# Lecture notes: a nanobody against a glyoxalase-family protein

The target is a glyoxalase/bleomycin resistance/dioxygenase family protein from Acidobacteriota.

Target sequence: MNPKVHVSLDVHNVEDSVRFYSTLFGTQPTKLKSGYAKFDLEQPAINLTMQEKKHCCLQGLSHMGIRVDSNEQVLAYRQRLEAAGIPILEEKEVVCCHALQDKIWAEDPSGYRWEVYVFKGDVEEAESTRSAAAEKVCACQ

Starting nanobody, numbered sequentially along the chain: QVQLVESGGGLVQAEGSLRLSCLVSGDSSRYLSLGWYRQAPGKQREFVARILSNGVTYYADSVRGRFTISKDNSKKTLYLQMGSLQPEDTAVYYCRLSSPRVYWGQGTQVTVSS

The predicted pose of the binder on its target:
């Protein structure tokens, strides 16, 4: 069996969370019970579980991420989320120490933050001259 | 860079009301959500209410029906209208902005006496 990341989230409403994660992943939960849901997926390779808690959702977790292989895949995530009326933020191309990133951010109903991104490696050269609107913070080292 | 400054806290009697404000300064036009969290002495910080950039709201069960979160984008201000306050609502209330980064305010004290 190939390893798969397991993540367990305390959420304040499982039904709202299932709606969000069904949209994010483009599929229904693999298990759904009162106060509990599971998304056991191959694409992305994650076992994501959630349970309802009255006093949740404040912790040291900054965010989670789905790394994809292409900007087309980022766009597919974006389109599903937008079609469902879920707010997203695009992070502009990062011309920062020769790294390019196309990514979006979304936040689930409990405040858990997700990025969907492609890391294309280091920037090949002088593309910063073409990125006239890139005022991003550079934090490449 | 973004800064959040809470105000409107204070001492109030049980069943009373308060309105908290959070002024968002800096580049705050791009965000996912704004929210209120609180921390009572000796306890972990807990969720109170959140409003998404599209206006959708979420509330902790303990405050649903008593508190109302709202925002005024033109004033760059987040609000929490707190009604029917009880002693267990006593805490420091923090403003949170979720963008590609997360920002917190310094907090404002709310004390509810019986």
């Amino acid at each position: 069996m190939n390893p798969k990341v397991h993540v367990s989230l305390d959420v304040h409403n499982v039904e709202d969370s299932v709606r969000f994660y069904s949209t994010l992943f483009g599929t229904q939960p693999t298990k759904l019970k009162s106060g509990y849901a599971k998304f056991d997926l191959e694409q992305p390779a994650i076992n994501l579980t959630m349970q309802e808690k009255k006093h949740c959702c404040l912790q040291g977790l900054s965010h989670m991420g789905i790394r994809v292989d292409s900007n087309e895949q980022v766009l597919a995530y974006r389109q599903r989320l937008e079609a469902a009326g879920i707010p997203i933020l695009e992070e502009k191309e990062v011309v920062c120490c020769h790294a390019l990133q196309d990514k979006i951010w979304a936040e689930d109903p409990s405040g858990y933050r997700w990025e969907v991104y492609v890391f294309k490696g280091d920037v090949e050269e002088a593309e910063s001259t073409r990125s006239a609107a890139a005022e991003k913070v550079c934090a490449c080292q | 860079q973004v800064q959040l400054v809470e105000s409107g806290g204070g001492l109030v009697q049980a069943e009373g009301s308060l309105r908290l404000s959070c002024l968002v300064s800096g580049d705050s036009s791009r965000y996912l959500s704004l929210g209120w969290y609180r921390q009572a002495p000796g306890k972990q910080r807990e969720f109170v209410a959140r409003i998404l950039s599209n206006g959708v709201t979420y509330y902790a069960d303990s405050v649903r029906g008593r508190f109302t979160i709202s925002k005024d984008n033109s004033k760059k201000t987040l609000y929490l209208q707190m009604g029917s306050l009880q002693p267990e609502d006593t805490a420091v209330y923090y403003c949170r902005l979720s963008s590609p980064r997360v920002y917190w305010g310094q907090g404002t004290q709310v004390t509810v006496s019986s």

Every structure and every outcome below is computed; no laboratory measurement stands behind any of them.

## The CDR2 edge and residue 100

Trial 1. Tagged S53P, Y58T; the binder now is predicted to bind the target as before. Both positions are in CDR2. Ser53 only brushes the target's Pro87, while Pro53 packs against it. Tyr58 packs on the target's Pro109, whereas Thr58 merely grazes His12 and Asp16. Nearby, Asn54 loses its hold on Pro87 and the Gly85 backbone, and Arg50 its hydrogen bond to the Pro109 backbone. Perhaps the new proline contact offsets some of this. The parent stays.

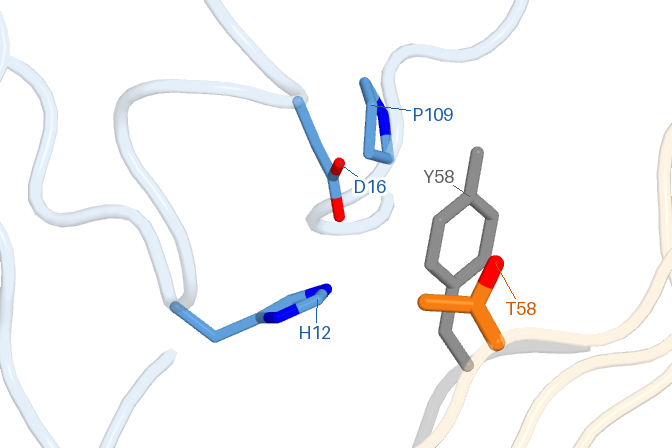
Y58T near the target's His12, Asp16 and Pro109, with the old side chain in gray, the new one in orange and the target's residues in blue. Each close-up shows one of several predicted models, with close polar atoms joined by dashes; only those that persist from model to model count as bonds in the text.

Trial 2. Relative to the parent, Y58K, P100R is predicted to bind about the same. In CDR2, Lys58 gives up Tyr58's packing on the target's Pro109 for a salt bridge with Asp16, a natural match of opposite charges. In CDR3, Pro100 packs on the target's Leu89 and Trp105; Arg100 keeps Trp105 but exchanges Leu89 for Glu91. The backbone of residue 100 still hydrogen-bonds to Arg113. Arg30 and Arg50 each lose a hydrogen bond to the target's backbone, so gains and losses may roughly cancel. The parent is kept.

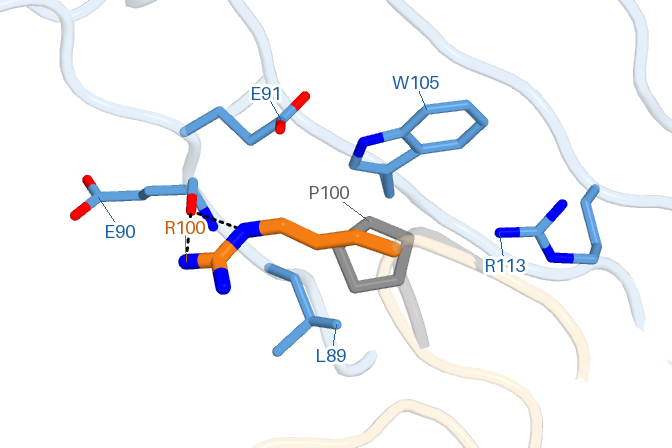
P100R beside the target's Leu89, Glu90, Glu91, Trp105 and Arg113.

## CDR1 and its neighbour in CDR3

Trial 3. Should R30K, S33N, S98A be made, recognition of the target will, by prediction, deteriorate. In the parent, CDR1's Arg30 packs on the target's Leu89 and hydrogen-bonds to the Glu90 backbone, Ser33 hydrogen-bonds to Glu107, and CDR3's Ser98 hydrogen-bonds to Glu107 and Arg113. The model cannot place any of the three replacements with confidence, so their contacts can't be read. One sure point is that alanine's side chain cannot hydrogen-bond as serine's does. The swaps are dropped together, and their shares cannot be separated.

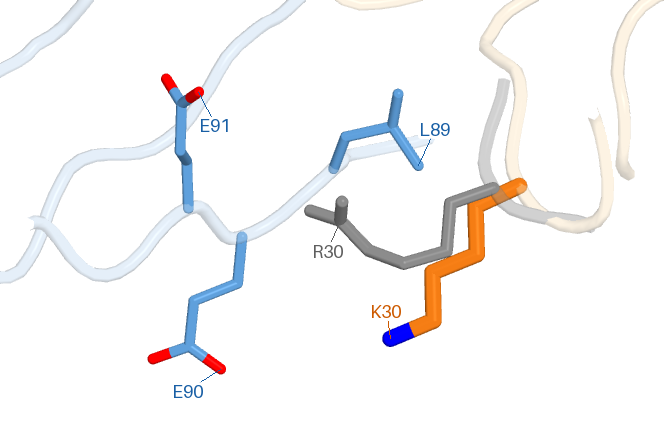
R30K near the target's Leu89, Glu90 and Glu91.

## Position 52 and the CDR3 loop

Trial 4. The way I see it, L52Y, N54G, P100L is a predicted gain for binding. In CDR2, Tyr52 keeps Leu52's packing on the target's Pro87 and adds a hydrogen bond to the Glu107 backbone. Gly54 gives up Asn54's packing on Pro87 and its bond to the Gly85 backbone. In CDR3, Leu100 holds Leu89, trades Trp105 for Glu91, and keeps its backbone hydrogen bond to Arg113. Binder Arg96 also no longer sits close to the like-charged Arg113. Tyrosine's mix of ring and hydroxyl may help, but the swaps came as a set. All three carry forward into the new parent.

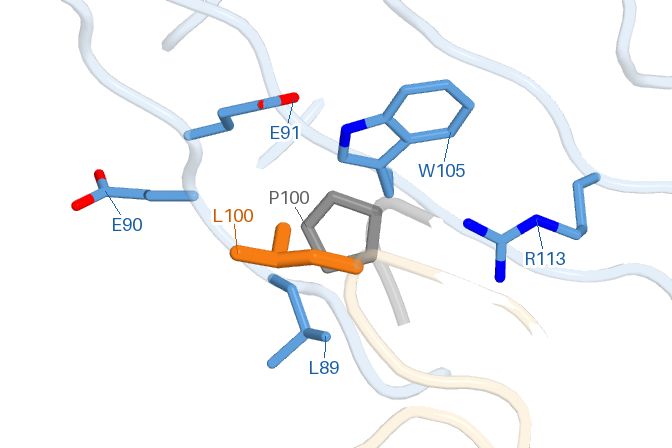
P100L against the target's Leu89, Glu90, Glu91, Trp105 and Arg113.

Trial 5. QC pass | mut G54N, Y59K, S99A | predicted affinity flag: FLAT. In CDR2, Asn54 regains its packing on the target's Pro87 and its hydrogen bond to the Gly85 backbone, while Lys59 loses Tyr59's faint touch on His12. In CDR3, Ala99 still hydrogen-bonds to Arg113, as expected when the bond comes from the backbone and not the side chain. The regained Asn54 contacts bring no visible benefit. The parent is unchanged.

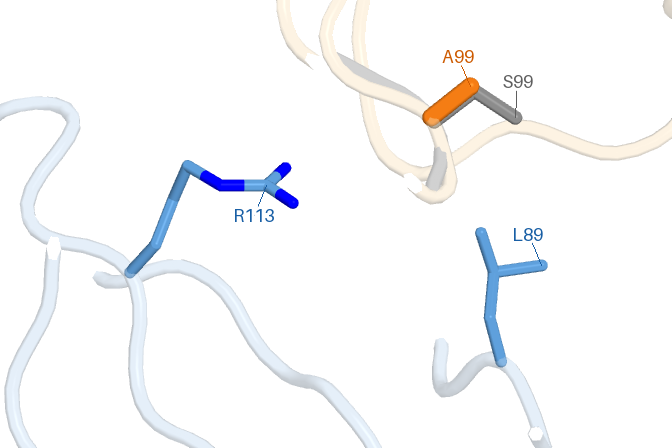
S99A beside the target's Leu89 and Arg113.

Trial 6. Y52G, Y59W, L100H renders the binder less potent at binding the target, according to the prediction. In CDR2, Gly52 has no side chain to replace Tyr52's packing on the target's Pro87 or its hydrogen bond to the Glu107 backbone, a likely part of the loss. Trp59 brushes His12 much as Tyr59 did. In CDR3, His100 keeps all of Leu100's contacts and adds a hydrogen bond to the Glu90 backbone, yet the set fails to hold its ground. The parent stays.

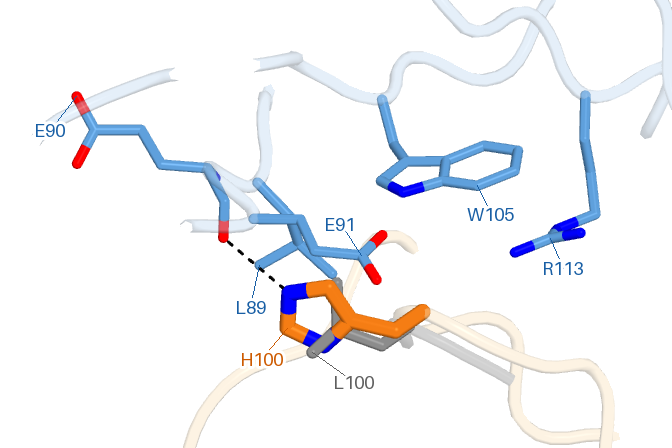
L100H near the target's Leu89, Glu90, Glu91, Trp105 and Arg113.

Trial 7. Tagged Y52R, R96H; the binder now is predicted to bind the target less readily. Arg52 still packs on the target's Pro87 but loses Tyr52's hydrogen bond to the Glu107 backbone. In CDR3, Arg96 forms a salt bridge with Glu107 and hydrogen-bonds to the Gly111 backbone; His96 settles into no steady contact. Histidine is shorter and usually carries little positive charge, so it may be a poor partner for Glu107. Neither swap is kept.

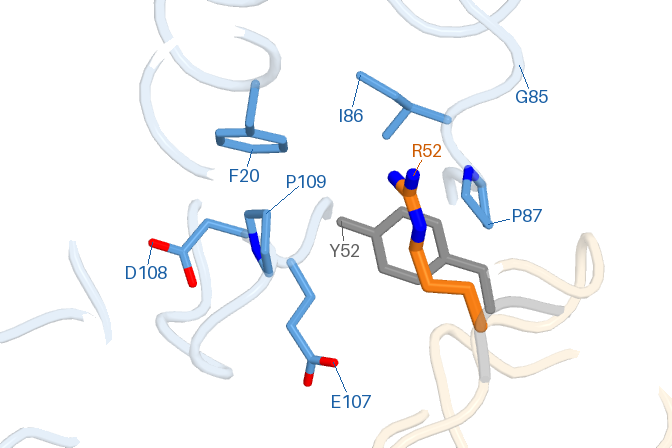
Y52R among target residues including Pro87, Glu107, Asp108 and Pro109.

Trial 8. Relative to the parent, Y52L, S99A, L100P is predicted to be the weaker binder. Leu52 packs on the target's Pro87 but, having no polar group, cannot make Tyr52's hydrogen bond to the Glu107 backbone. In CDR3, Ala99 and Pro100 retain the contacts of Ser99 and Leu100, including both backbone hydrogen bonds to Arg113. Binder Arg96 now lies near Arg113, where like charges repel. The parent remains as it was.

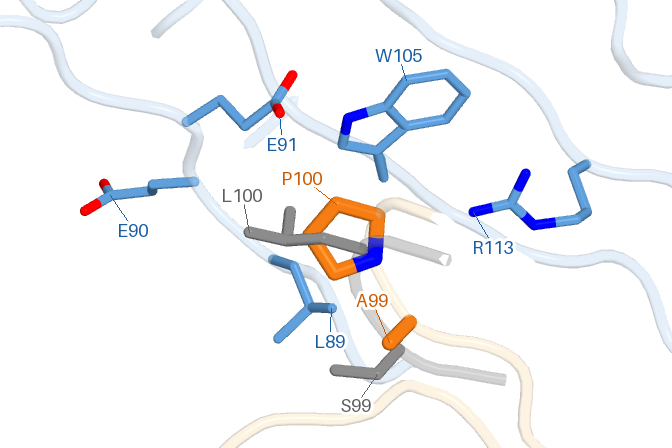
S99A and L100P beside the target's Leu89, Glu90, Glu91, Trp105 and Arg113.

Trial 9. Should Y52R, R96Q, L100K be made, recognition of the target will, by prediction, deteriorate badly. Arg52 again keeps the target's Pro87 without the Glu107 backbone bond. In CDR3, Gln96 finds no steady contact, and Lys100 holds Glu91 but not Leu89. Leu32 also slips off Pro87, and Ser98 loses its hydrogen bond to Arg113. Neutral glutamine cannot form Arg96's salt bridge with Glu107, which plausibly contributes to this large drop. All three swaps are discarded.

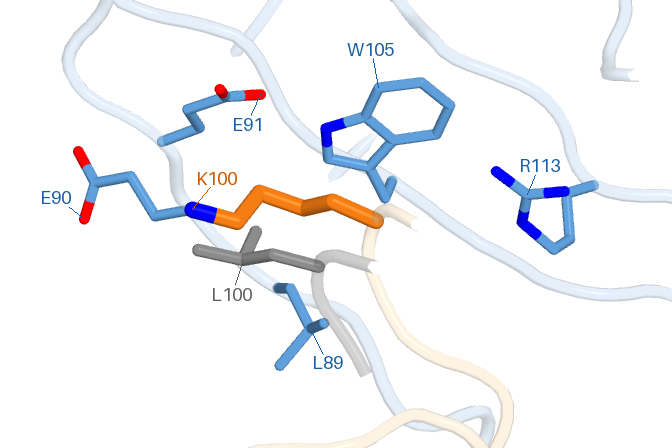
L100K near the target's Leu89, Glu90, Glu91, Trp105 and Arg113.

Trial 10. The way I see it, Y59M, S98N is a predicted loss for binding. CDR2's Met59 drops Tyr59's light touch on the target's His12. CDR3's Asn98 keeps Ser98's hydrogen bonds to Glu107 and Arg113 and even packs against both. The contacts do not explain the result, though asparagine is bulkier than serine and may fit less easily. The parent stands.

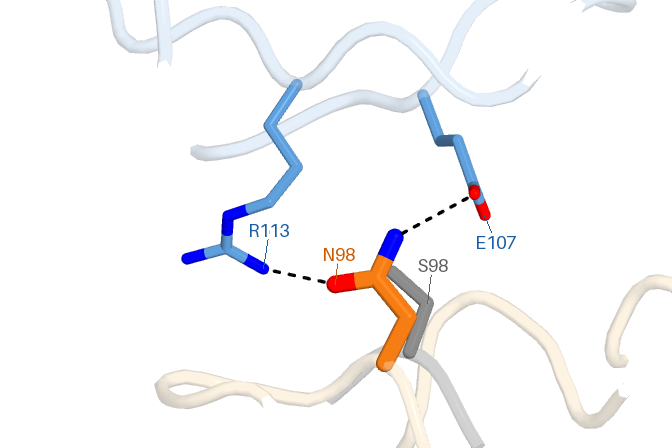
S98N between the target's Glu107 and Arg113.

## The middle of CDR2 and position 32

Trial 11. QC pass | mut R50H, Y52F, Y58W | predicted affinity flag: FLAT. All three are in CDR2. His50 gives up Arg50's salt bridge with the target's Glu107 and its bond to the Pro109 backbone, leaving only light touches. Phe52, lacking tyrosine's hydroxyl, loses the Glu107 backbone bond and packs on Glu107 and Pro109 instead of Pro87. Trp58 keeps Asp16 and Pro109 and adds His12. Framework residues Tyr37 and Phe47 gain contacts with Leu58 and the Cys56 backbone respectively, which may compensate. The parent is retained.

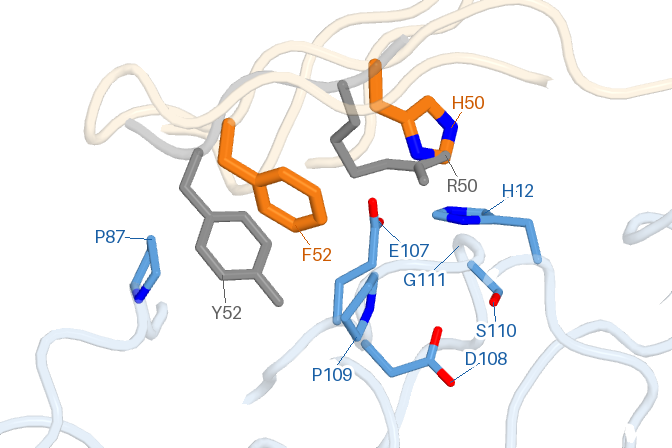
R50H and Y52F near target residues including Pro87, Glu107, Pro109 and Gly111.

Trial 12. L32I, S33N renders the binder less potent at binding the target, as modelled. Both are in CDR1. Leu32 fills a patch made of the target's Pro87, Ile88, Leu89, Trp105, Ala106 and Glu107; Ile32 reaches only Leu89, Trp105 and Ala106. Asn33 keeps Ser33's hydrogen bond to Glu107. Isoleucine is equally greasy but differently shaped, so fit may be the problem. Neither swap carries forward.

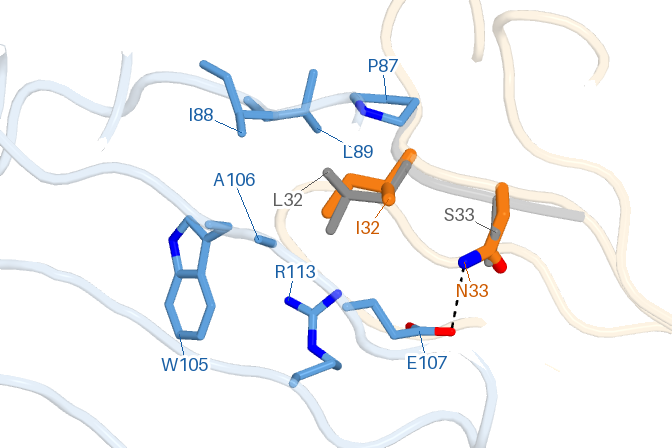
L32I and S33N among target residues including Pro87, Leu89, Trp105 and Glu107.

## Positions 58 and 100 revisited

Trial 13. Tagged Y58H, L100I; the binder now is predicted to bind the target less readily. In CDR2, His58 keeps the target's Pro109, adding a bond to its backbone, but loses Tyr58's packing on Asp16. In CDR3, Ile100 keeps Leu100's contacts and gains Trp105. Tyr52, though, leaves Pro87, and Arg96 sits near like-charged Arg113. That repulsion may contribute. The parent stays.

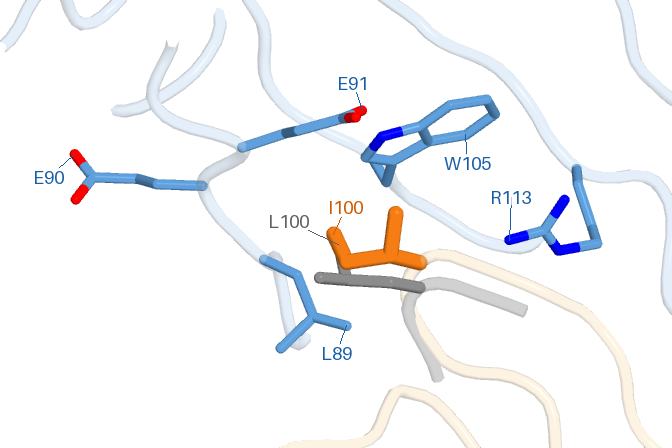
L100I beside the target's Leu89, Glu90, Glu91, Trp105 and Arg113.

Trial 14. Relative to the parent, Y52L, L100P is expected to be a poorer binder, again only by prediction. Leu52 holds the target's Pro87 without the Glu107 backbone bond, as before. Pro100 keeps Leu100's contacts and adds Trp105, but Leu32 loses Pro87 and Arg96 again approaches Arg113. The missing polar contact at 52 may matter more than the extra packing at 100. Both swaps are set aside.

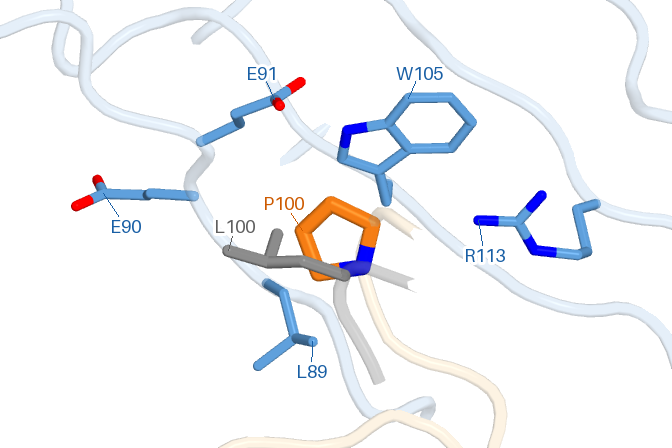
L100P near the target's Leu89, Glu90, Glu91, Trp105 and Arg113.

## The Arg50 site and its surroundings

Trial 15. Should R50S, Y59K be made, recognition of the target will, by prediction, improve. Both are in CDR2. Ser50 gives up Arg50's salt bridge with the target's Glu107 and just grazes Pro109; Lys59 brushes His12 as Tyr59 did. In return, Tyr37 and Arg96 pack on Leu58, and Phe47 bonds backbone to backbone with Cys56. Arg96 still pairs with Glu107, so a second arginine there may be dispensable. Both swaps carry forward into the new parent.

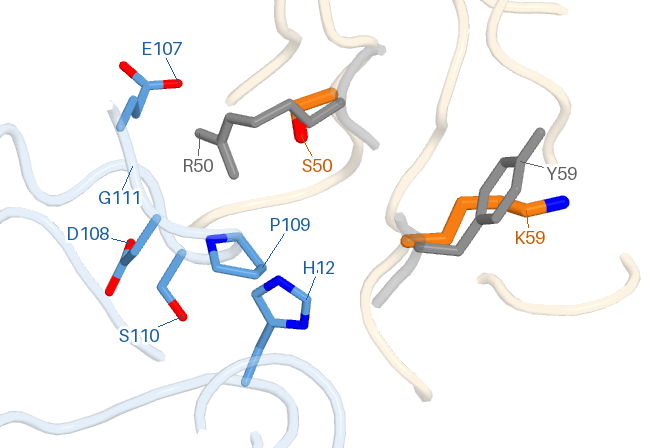
R50S and Y59K near target residues including His12, Glu107, Pro109 and Gly111.

Trial 16. The way I see it, L32W, Y58N is a large predicted loss for binding. CDR1's Trp32 gains the target's Arg113 and hydrogen bonds to the backbones of Pro87 and Trp105, though it leaves Ile88. CDR2's Asn58 keeps Asp16 and Pro109. Yet Ser33 loses its bond to Glu107, Glu46 its bond to His55, and Phe47 its bond to Cys56. Tryptophan's bulk may disturb its surroundings. The parent is kept.

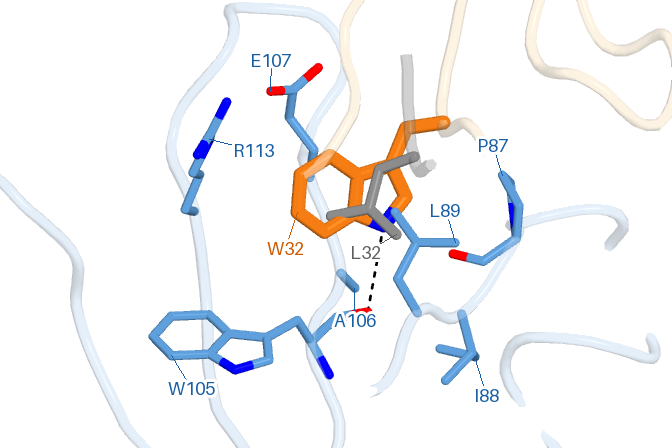
L32W among target residues including Pro87, Leu89, Trp105 and Arg113.

## CDR3 facing Arg113

Trial 17. QC pass | mut S99D, L100P | predicted affinity flag: DOWN. Asp99 loses Ser99's backbone bond to the target's Arg113 and only skims Leu89. Pro100 keeps its own backbone bond to Arg113 but exchanges Leu89 and Glu91 for Trp105. Ser98 also lets go of Arg113, while Arg96 moves close to it. Weaker engagement of Arg113 may underlie the drop. Neither swap is adopted.

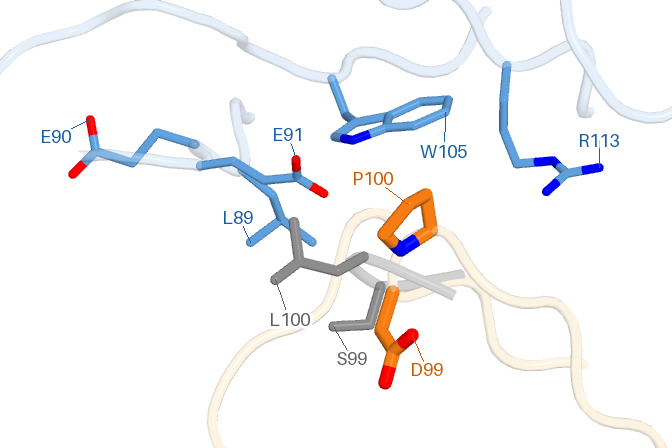
S99D and L100P beside the target's Leu89, Glu90, Glu91, Trp105 and Arg113.

Trial 18. Y31L, S98G, R101K renders the binder less potent at binding the target, again by prediction. CDR1's Leu31 and CDR3's Lys101 make only slight contacts, much like Tyr31 and Arg101. Gly98, with no side chain, cannot make Ser98's hydrogen bonds to the target's Glu107 and Arg113, a plausible source of the loss. The parent stays.

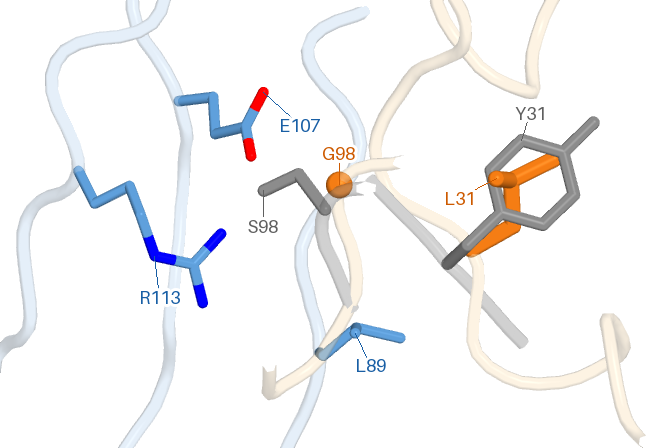
Y31L and S98G near the target's Leu89, Glu107 and Arg113.

## The complex as a whole

The best design is the parent from trial 15, carrying R50S, L52Y, N54G, Y59K and P100L. It is predicted to bind far better than the start, with moderate confidence in the modelled interface.

Final nanobody: QVQLVESGGGLVQAEGSLRLSCLVSGDSSRYLSLGWYRQAPGKQREFVASIYSGGVTYKADSVRGRFTISKDNSKKTLYLQMGSLQPEDTAVYYCRLSSLRVYWGQGTQVTVSS

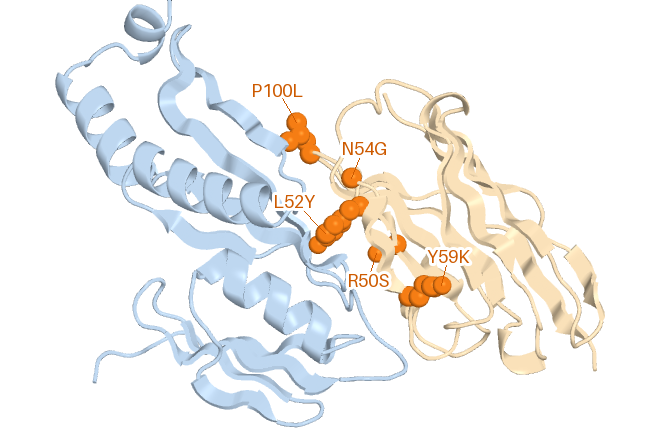
The whole final complex, with the target in pale blue, the binder in pale orange and the side chains that differ from the start as orange spheres.

## What this target wants from a binder

The predictions favor a greasy, well-fitted leucine at binder position 32, against the target's Leu89 and Trp105; isoleucine and tryptophan both appear in losing sets. Position 96 favors arginine, to pair with the target's Glu107. Position 98 favors serine, small and polar; alanine, asparagine and glycine all accompany predicted losses.

Position 52 favors tyrosine, with phenylalanine perhaps tolerated, while glycine, arginine and leucine appear only in sets predicted to be weaker than the tyrosine parent. At 100, leucine looks best in the improved parent, although arginine was neutral in the starting one. At 50, a small serine suffices, and at 99, alanine seems harmless. Positions 54, 58 and 59 give no firm rule.

Avoid losing the positive charge at 96, stripping the polar side chain from 98, or overfilling 32. Because the swaps were tried in groups, treat each of these as a lead to test alone.